Scientist: The target is angiopoietin-like protein 8 isoform X3 from Ambystoma mexicanum: MLGRETQQLWLLGKQLKGSILELQTEEKSIQRQSADIRKAFDEVLEGHQALERHVRKLELRLNGEWRPAKQRRASYLSRLKTQTEQQNLTLRFLMDIVQHQQQQMAEQRQQLSQLQEQIPNHLATRLR

The starting minibinder is: SEEELKEALLDEIDFIEELVENEEDDEFVIFFVRQTAALVFLLLPKKKKKKFKKKAKKIIKKFKKKGSKRKKYAKEAKKVFKKALKR

Structure prediction before any mutation:
């Protein structure tokens, strides 16, 4: 009788410790991925801001030119603008991933909190 | 999606040579190369990230050199970044 209750508490404690460790490991993996995404976001944002300034400069110069050279410059300007649109899509994509990772972390923290609350309740019930 | 990002990234890699051909400022070319490298790094499997990061840093450092061979370095960057995206 005492042996079964002690084994059940031991097994429950082992299972709870295992579940907590798995959640902590997954949280660290998400944090590393989030750091990589934030670095990529910052680099793309810097490049996008620089490219937008450059596009505005070229548009002003192009409006002052009249020649076949203007047509070649206009084609290059159009390709620069295409790059800015791609950067906007990339920024939105990275933001969506960050939002999803924040939801995952919130769910994991809720699960961890629920597991940690179970340890004191089970011990209090069993050992009185 | 990851595949849409990969396609856009291949276009960005090709555009590095266009920037150099149009005689853009070194600072602007460096920003573009840095962002491209960061996106390639993000898409790489964990085992390949360390070696790629070292290669990308060397390429960026070469672009920072005054009087550099920018056309050569742009071709090197294209080769390294596209190879990293291959499986």

Colleague: Every structure and effect we discuss is computed, not measured.

Scientist: With F15->Y, does the binder become less sticky toward the target?

Colleague: Yes, it is predicted to be less sticky, so F15 stays. This ring in the binder's first helix lies against target Y76, R79, L80 and Q83. Tyrosine adds only a hydroxyl, yet the variant cannot be placed reliably, leaving no new contacts to interpret.

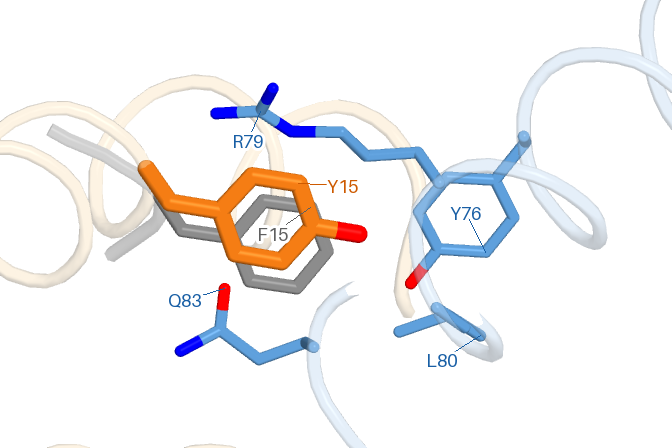
F15->Y beside target Y76, R79, L80 and Q83, with the old side chain gray, the new one orange and target residues blue. Only one of the repeated predictions is pictured each time, with dashes for its possible hydrogen bonds; the text follows the consensus of the predictions, so the two can differ.

Scientist: Would A38->K + L39->D bind better or worse than the current lead?

Colleague: Far worse, by prediction. In the second helix, binder A38 touches target A40 and E43, while binder L39 meets target V44 and T90. The variant has no dependable pose. Burying charges on this largely nonpolar surface is probably costly, though neither substitution can be blamed alone.

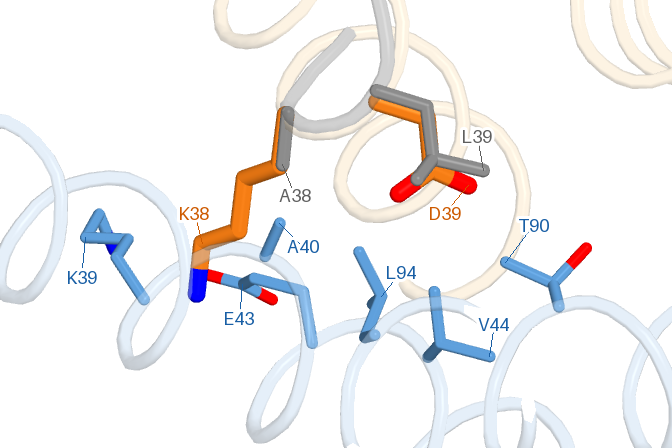
A38->K + L39->D laid onto the earlier pose, near target A40, E43, V44 and T90.

Scientist: Should I prioritize F41->W?

Colleague: Yes, predicted binding rises, and this becomes the current lead. Binder F41, in the second helix, only grazes target D36, whereas tryptophan rests against target D36 and K39. Binder L42 also gains target A40, although binder Q35 loses its contact with target E43 and hydrogen bond to Q87. The larger ring plausibly covers surface that phenylalanine hardly reaches.

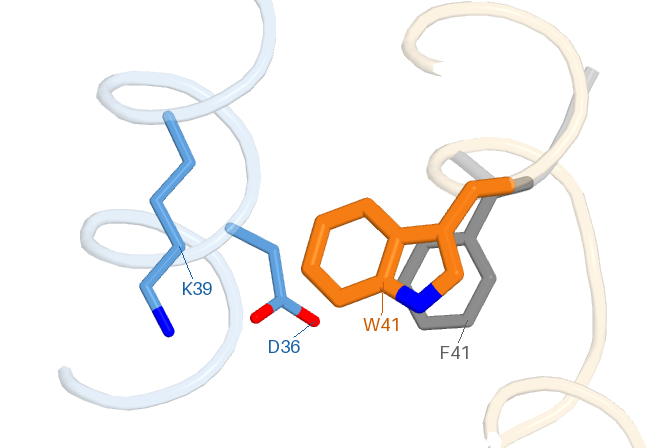
F41->W with target D36 and K39.

Scientist: Does Q35->Y improve recognition of the target?

Colleague: No, modelled recognition worsens, so Q35 stays. This second-helix glutamine touches target V44. Tyrosine adds target G47, L51 and Q87, hydrogen bonding to the last, but the binder shifts. Despite gains elsewhere, binder E18 loses target Y76 and binder E24 loses target H54. Accommodating the ring may cost more than its contacts repay.

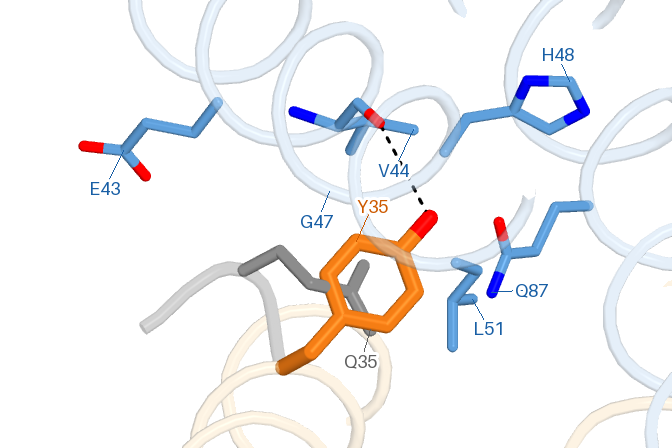
Q35->Y among target V44, G47, L51 and Q87.

Scientist: Does E4->W push affinity up or down?

Colleague: Up, in the prediction, and W4 is carried forward. Near the start of the first helix, glutamate has no lasting contact, while tryptophan lies against target L89, T90 and F93. Covering that largely hydrophobic patch seems to outweigh losing the salt bridge between binder K49 and target D36.

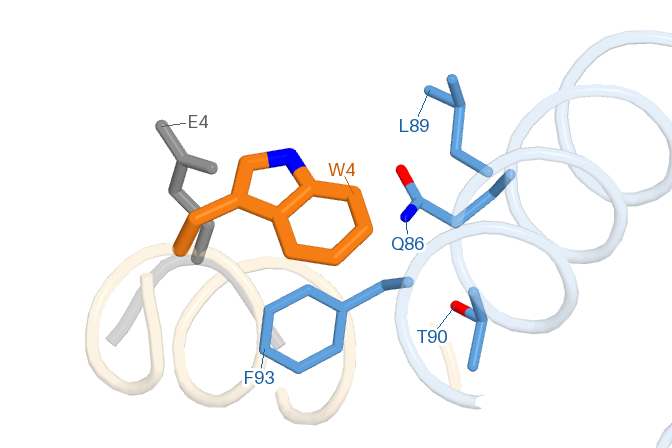
E4->W with target Q86, L89, T90 and F93.

Scientist: On this new lead, does F15->Y strengthen binding?

Colleague: No, computed binding gets much weaker, and F15 remains. Phenylalanine here contacts target R79, L80 and Q83, while the tyrosine variant's placement is uncertain. Its hydroxyl may be awkward to bury at this site.

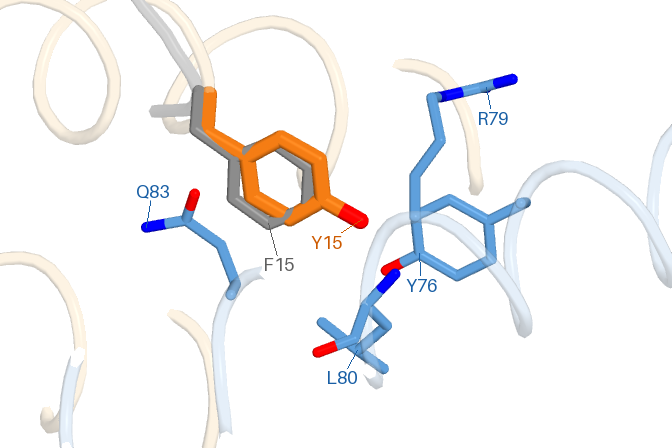
F15->Y near target Y76, R79, L80 and Q83.

Scientist: Does F28->W make the binder less sticky?

Colleague: No, it is predicted to be about equally sticky, so F28 stays. Either ring, early in the second helix, meets target A50, L51 and H54, and tryptophan adds a hydrogen bond to H54. Binder E23 also takes over its neighbor E24's hydrogen bonds to target H54 and Y76. Both aromatics apparently serve this patch similarly.

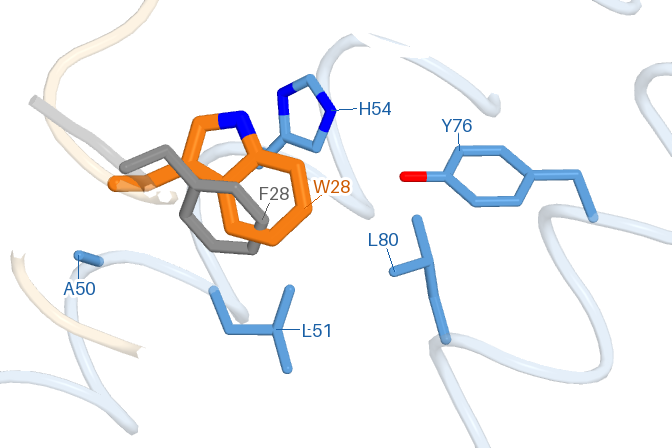
F28->W beside target A50, L51 and H54.

Scientist: I'm deciding whether to order L19->E. Is it better or worse than the current lead?

Colleague: Far worse in predicted binding, so it is dropped. Binder L19, in the first helix, only brushes target Y76 and L80, yet glutamate leaves no reliable pose. Such light contact doesn't explain so large a loss. Perhaps charge is unwelcome beside those hydrophobic residues, or leucine supports the binder's fold.

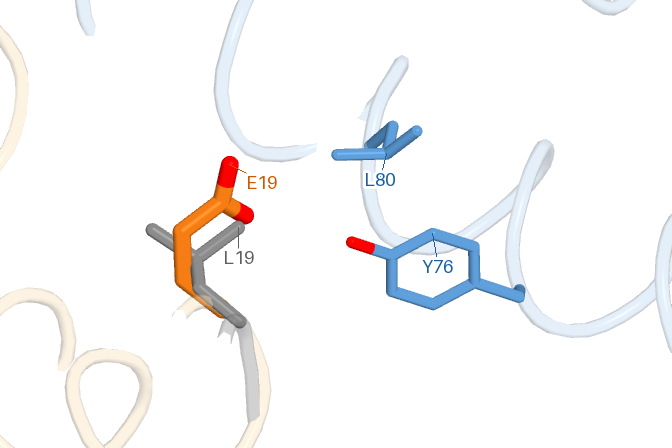
L19->E laid onto the earlier pose, beside target Y76 and L80.

Scientist: Does D11->G deserve priority?

Colleague: Not particularly; expected binding is about unchanged, and D11 stays. Both residues at this first-helix position hardly reach target Q83, so removing the side chain probably sacrifices little at the interface.

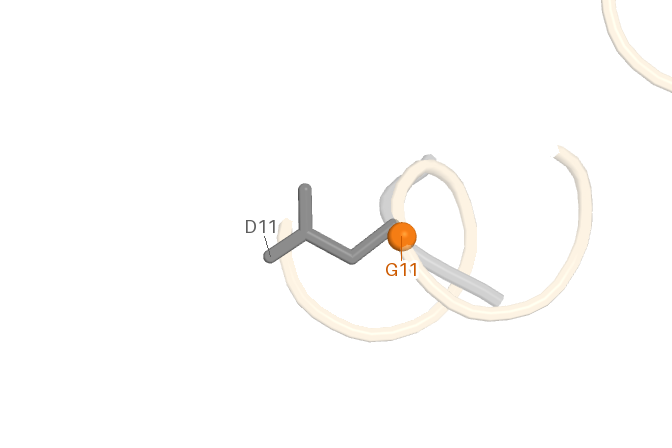
D11->G, with no target residue close enough to be drawn.

Scientist: Does E12->K confer improved recognition?

Colleague: No, predicted recognition is essentially unaffected, and the lead stands. In the first helix, glutamate skims target Q83 and Q86, and lysine skims Q83 and Q87. Binder Q35 gains a hydrogen bond to target Q87, while binder A8 loses target Q86. Among these neutral amides, the sign of the charge seems unimportant.

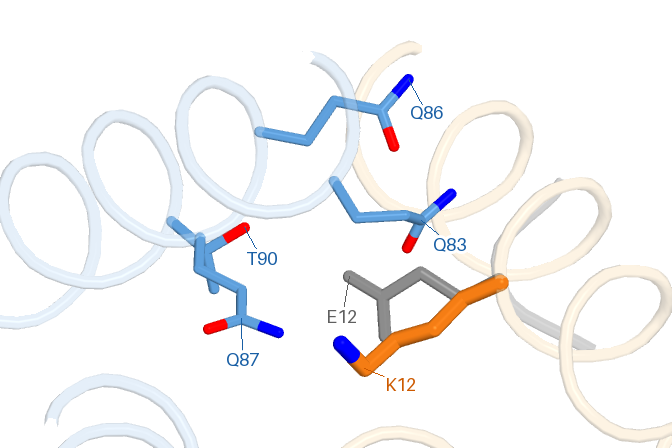
E12->K with target Q83, Q86, Q87 and T90.

Scientist: Which way does E12->D move affinity?

Colleague: Neither way, the predictions suggest, so it isn't kept. The shorter acid only grazes target Q83. Elsewhere, binder E23 replaces E24 at target H54, binder L19 gains target Y76, and binder E18 loses packing against target R79. These exchanges may cancel.

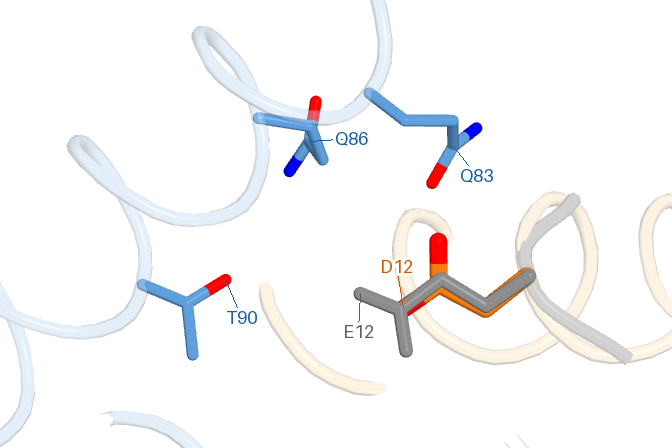
E12->D near target Q83, Q86 and T90.

Scientist: Does R34->H + Q35->L strengthen binding?

Colleague: No, computed binding stays about the same, and this step leaves the lead unchanged. Binder R34, in the second helix, forms salt bridges with target E43 and E46, whereas histidine makes no steady contact. Leucine keeps target V44 and trades E43 for G47 and Q87. The pose shifts, with binder E12 and N22 gaining hydrogen bonds as E24 loses its own, so compensation may hide each substitution's effect.

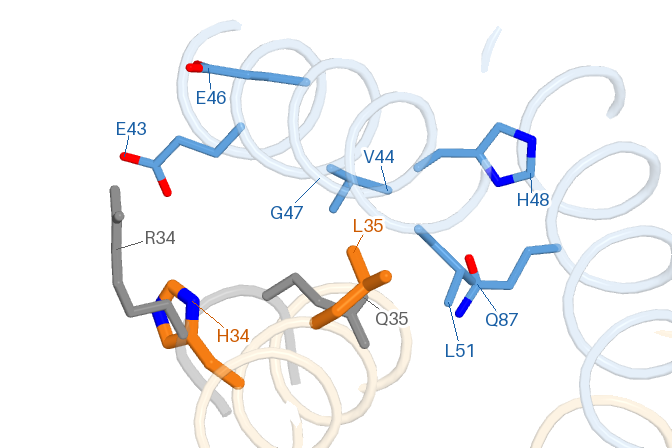
R34->H + Q35->L with target E43, V44, E46, G47 and Q87.

Scientist: With E12->Q + F31->L, is the binder less sticky?

Colleague: No, it is predicted to be stickier, and both substitutions enter the current lead. Binder Q12 remains peripheral, brushing target Q83 and Q87. In the second helix, F31 touches target E46 and A50, while the smaller leucine keeps only E46. Binder Q35 gains contact with target G47 and a hydrogen bond to Q87. The helix may seat better, but neither substitution can take sole credit.

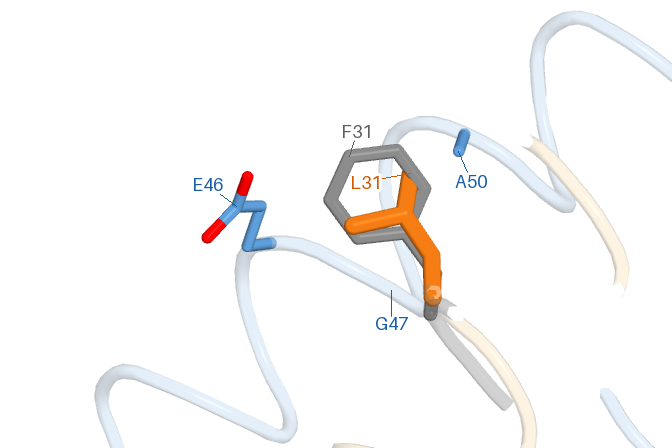
F31->L beside target E46, G47 and A50.

Scientist: If I order K46->L, should I expect better or worse binding?

Colleague: Neither; it is modelled as about the same, so K46 stays. This third-helix lysine sits near the similarly charged target R32, which leucine scarcely reaches. Any repulsion relieved is probably minor.

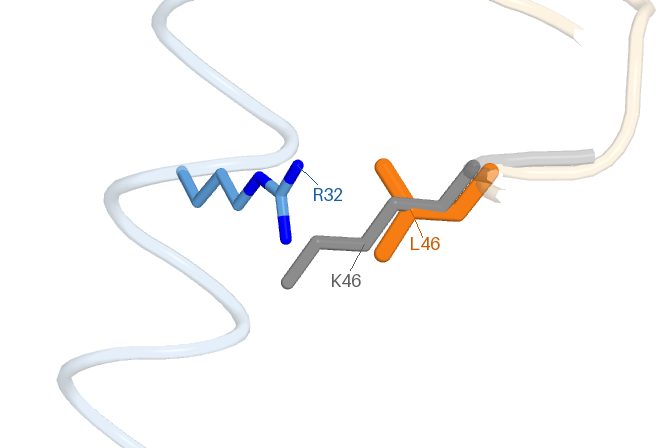
K46->L with target R32.

Scientist: Should I prioritize F15->Y in the present background?

Colleague: No, predicted binding falls, and phenylalanine is retained. Tyrosine keeps target R79, L80 and Q83 and hydrogen bonds to the L80 backbone, but loses phenylalanine's contact with target Y76. Burying a hydroxyl means stripping away its water, and the new bond may not repay that cost.

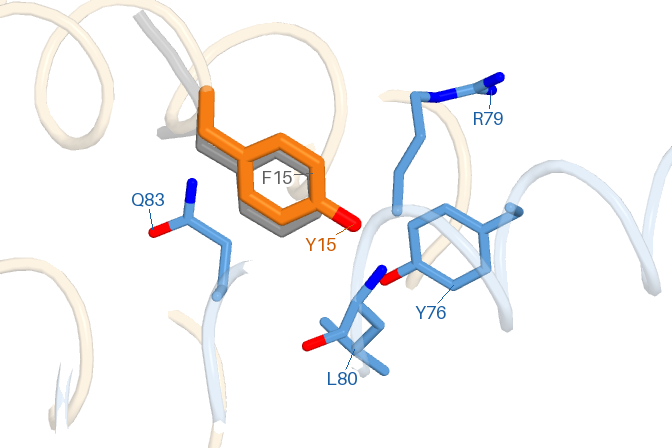
F15->Y among target Y76, R79, L80 and Q83.

Scientist: Does L39->A improve recognition?

Colleague: Yes, modelled recognition improves, making this the current lead. Leucine presses against target V44 and T90, while alanine only skims V44 and L94. The gains lie elsewhere: binder A8 meets target Q86, binder Q12 meets target Q87, and binder Q35 hydrogen bonds to the backbone of target G47. Contacts with target E46 and A50 are lost. A small, uncharged side chain may let the helices settle more snugly.

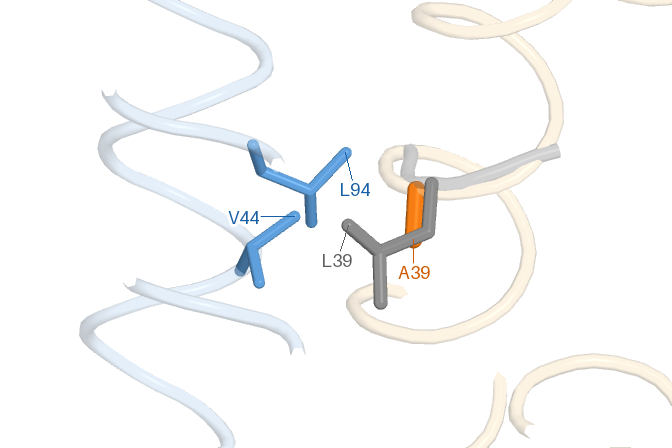
L39->A near target V44 and L94, with the old binder laid onto the new pose.

Scientist: In your opinion, does E18->M raise or lower affinity?

Colleague: Predicted affinity hardly moves, so E18 stays. Both side chains reach from the first helix to target Y76 and R79, but methionine cannot form glutamate's salt bridge with R79. Packing may matter more than charge here.

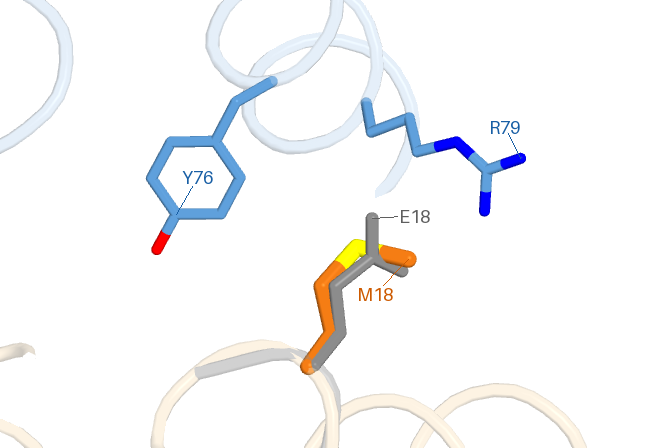
E18->M with target Y76 and R79.

Scientist: Does Q12->D + F28->D strengthen binding?

Colleague: No, predicted binding becomes far weaker, and the pair is dropped. In the lead, binder Q12 touches target Q87 and binder F28 covers target L51 and H54; the variant has no trustworthy placement. Aspartate is tolerated at position 12 in an earlier step, so I suspect the exchange of an aromatic ring for a short acid, though this step doesn't isolate it.

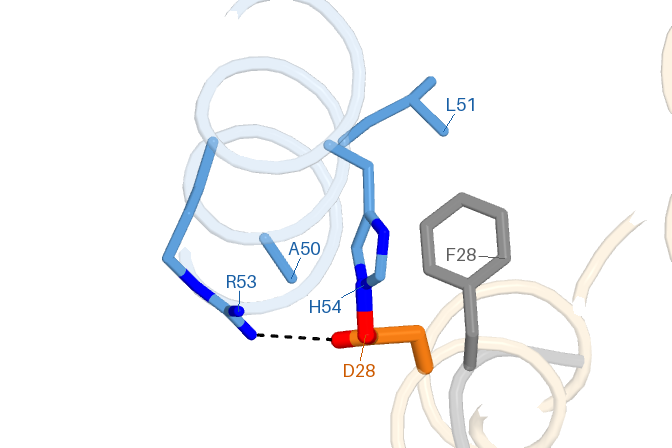
F28->D near target A50, L51, R53 and H54.

Scientist: Which design is best overall?

Colleague: The one carrying E4->W + E12->Q + F31->L + L39->A + F41->W. It is predicted to bind far better than the start, with a confidently modelled interface: SEEWLKEALLDQIDFIEELVENEEDDEFVILFVRQTAAAVWLLLPKKKKKKFKKKAKKIIKKFKKKGSKRKKYAKEAKKVFKKALKR

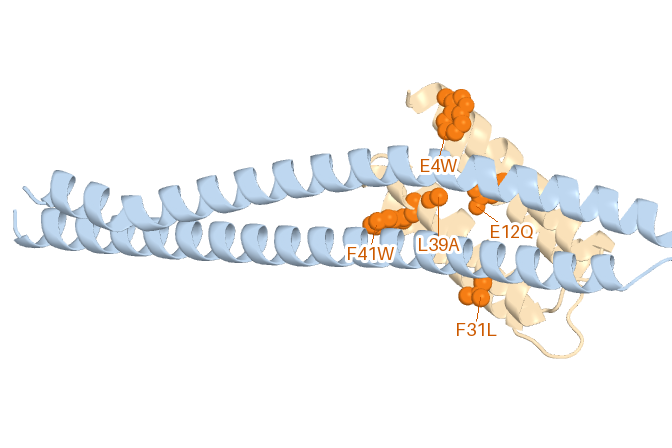
The final complex, with the target pale blue, the binder pale orange and side chains that differ from the start as orange spheres.

Scientist: What does this target want from a binder?

Colleague: The predictions favor hydrophobic coverage along its helices. Binder W4 and L5 cover the patch around target T90 and F93, while binder W41 and L42 cover that around target I37 and A40. Position 15 favors phenylalanine against target L80, and position 28 accepts phenylalanine or tryptophan against target L51 and H54.

Near target V44, less bulk is favored: alanine over leucine at binder position 39, and glutamine over tyrosine at 35. Binder E18, E24 and R34 supply polar contacts, though these seem more negotiable.

The predictions argue against tyrosine at binder position 15, glutamate at 19, the charged pair at 38 and 39, and probably aspartate at 28. An added hydrogen bond alone is a poor guide to predicted affinity, so judge each substitution by how the whole interface fits.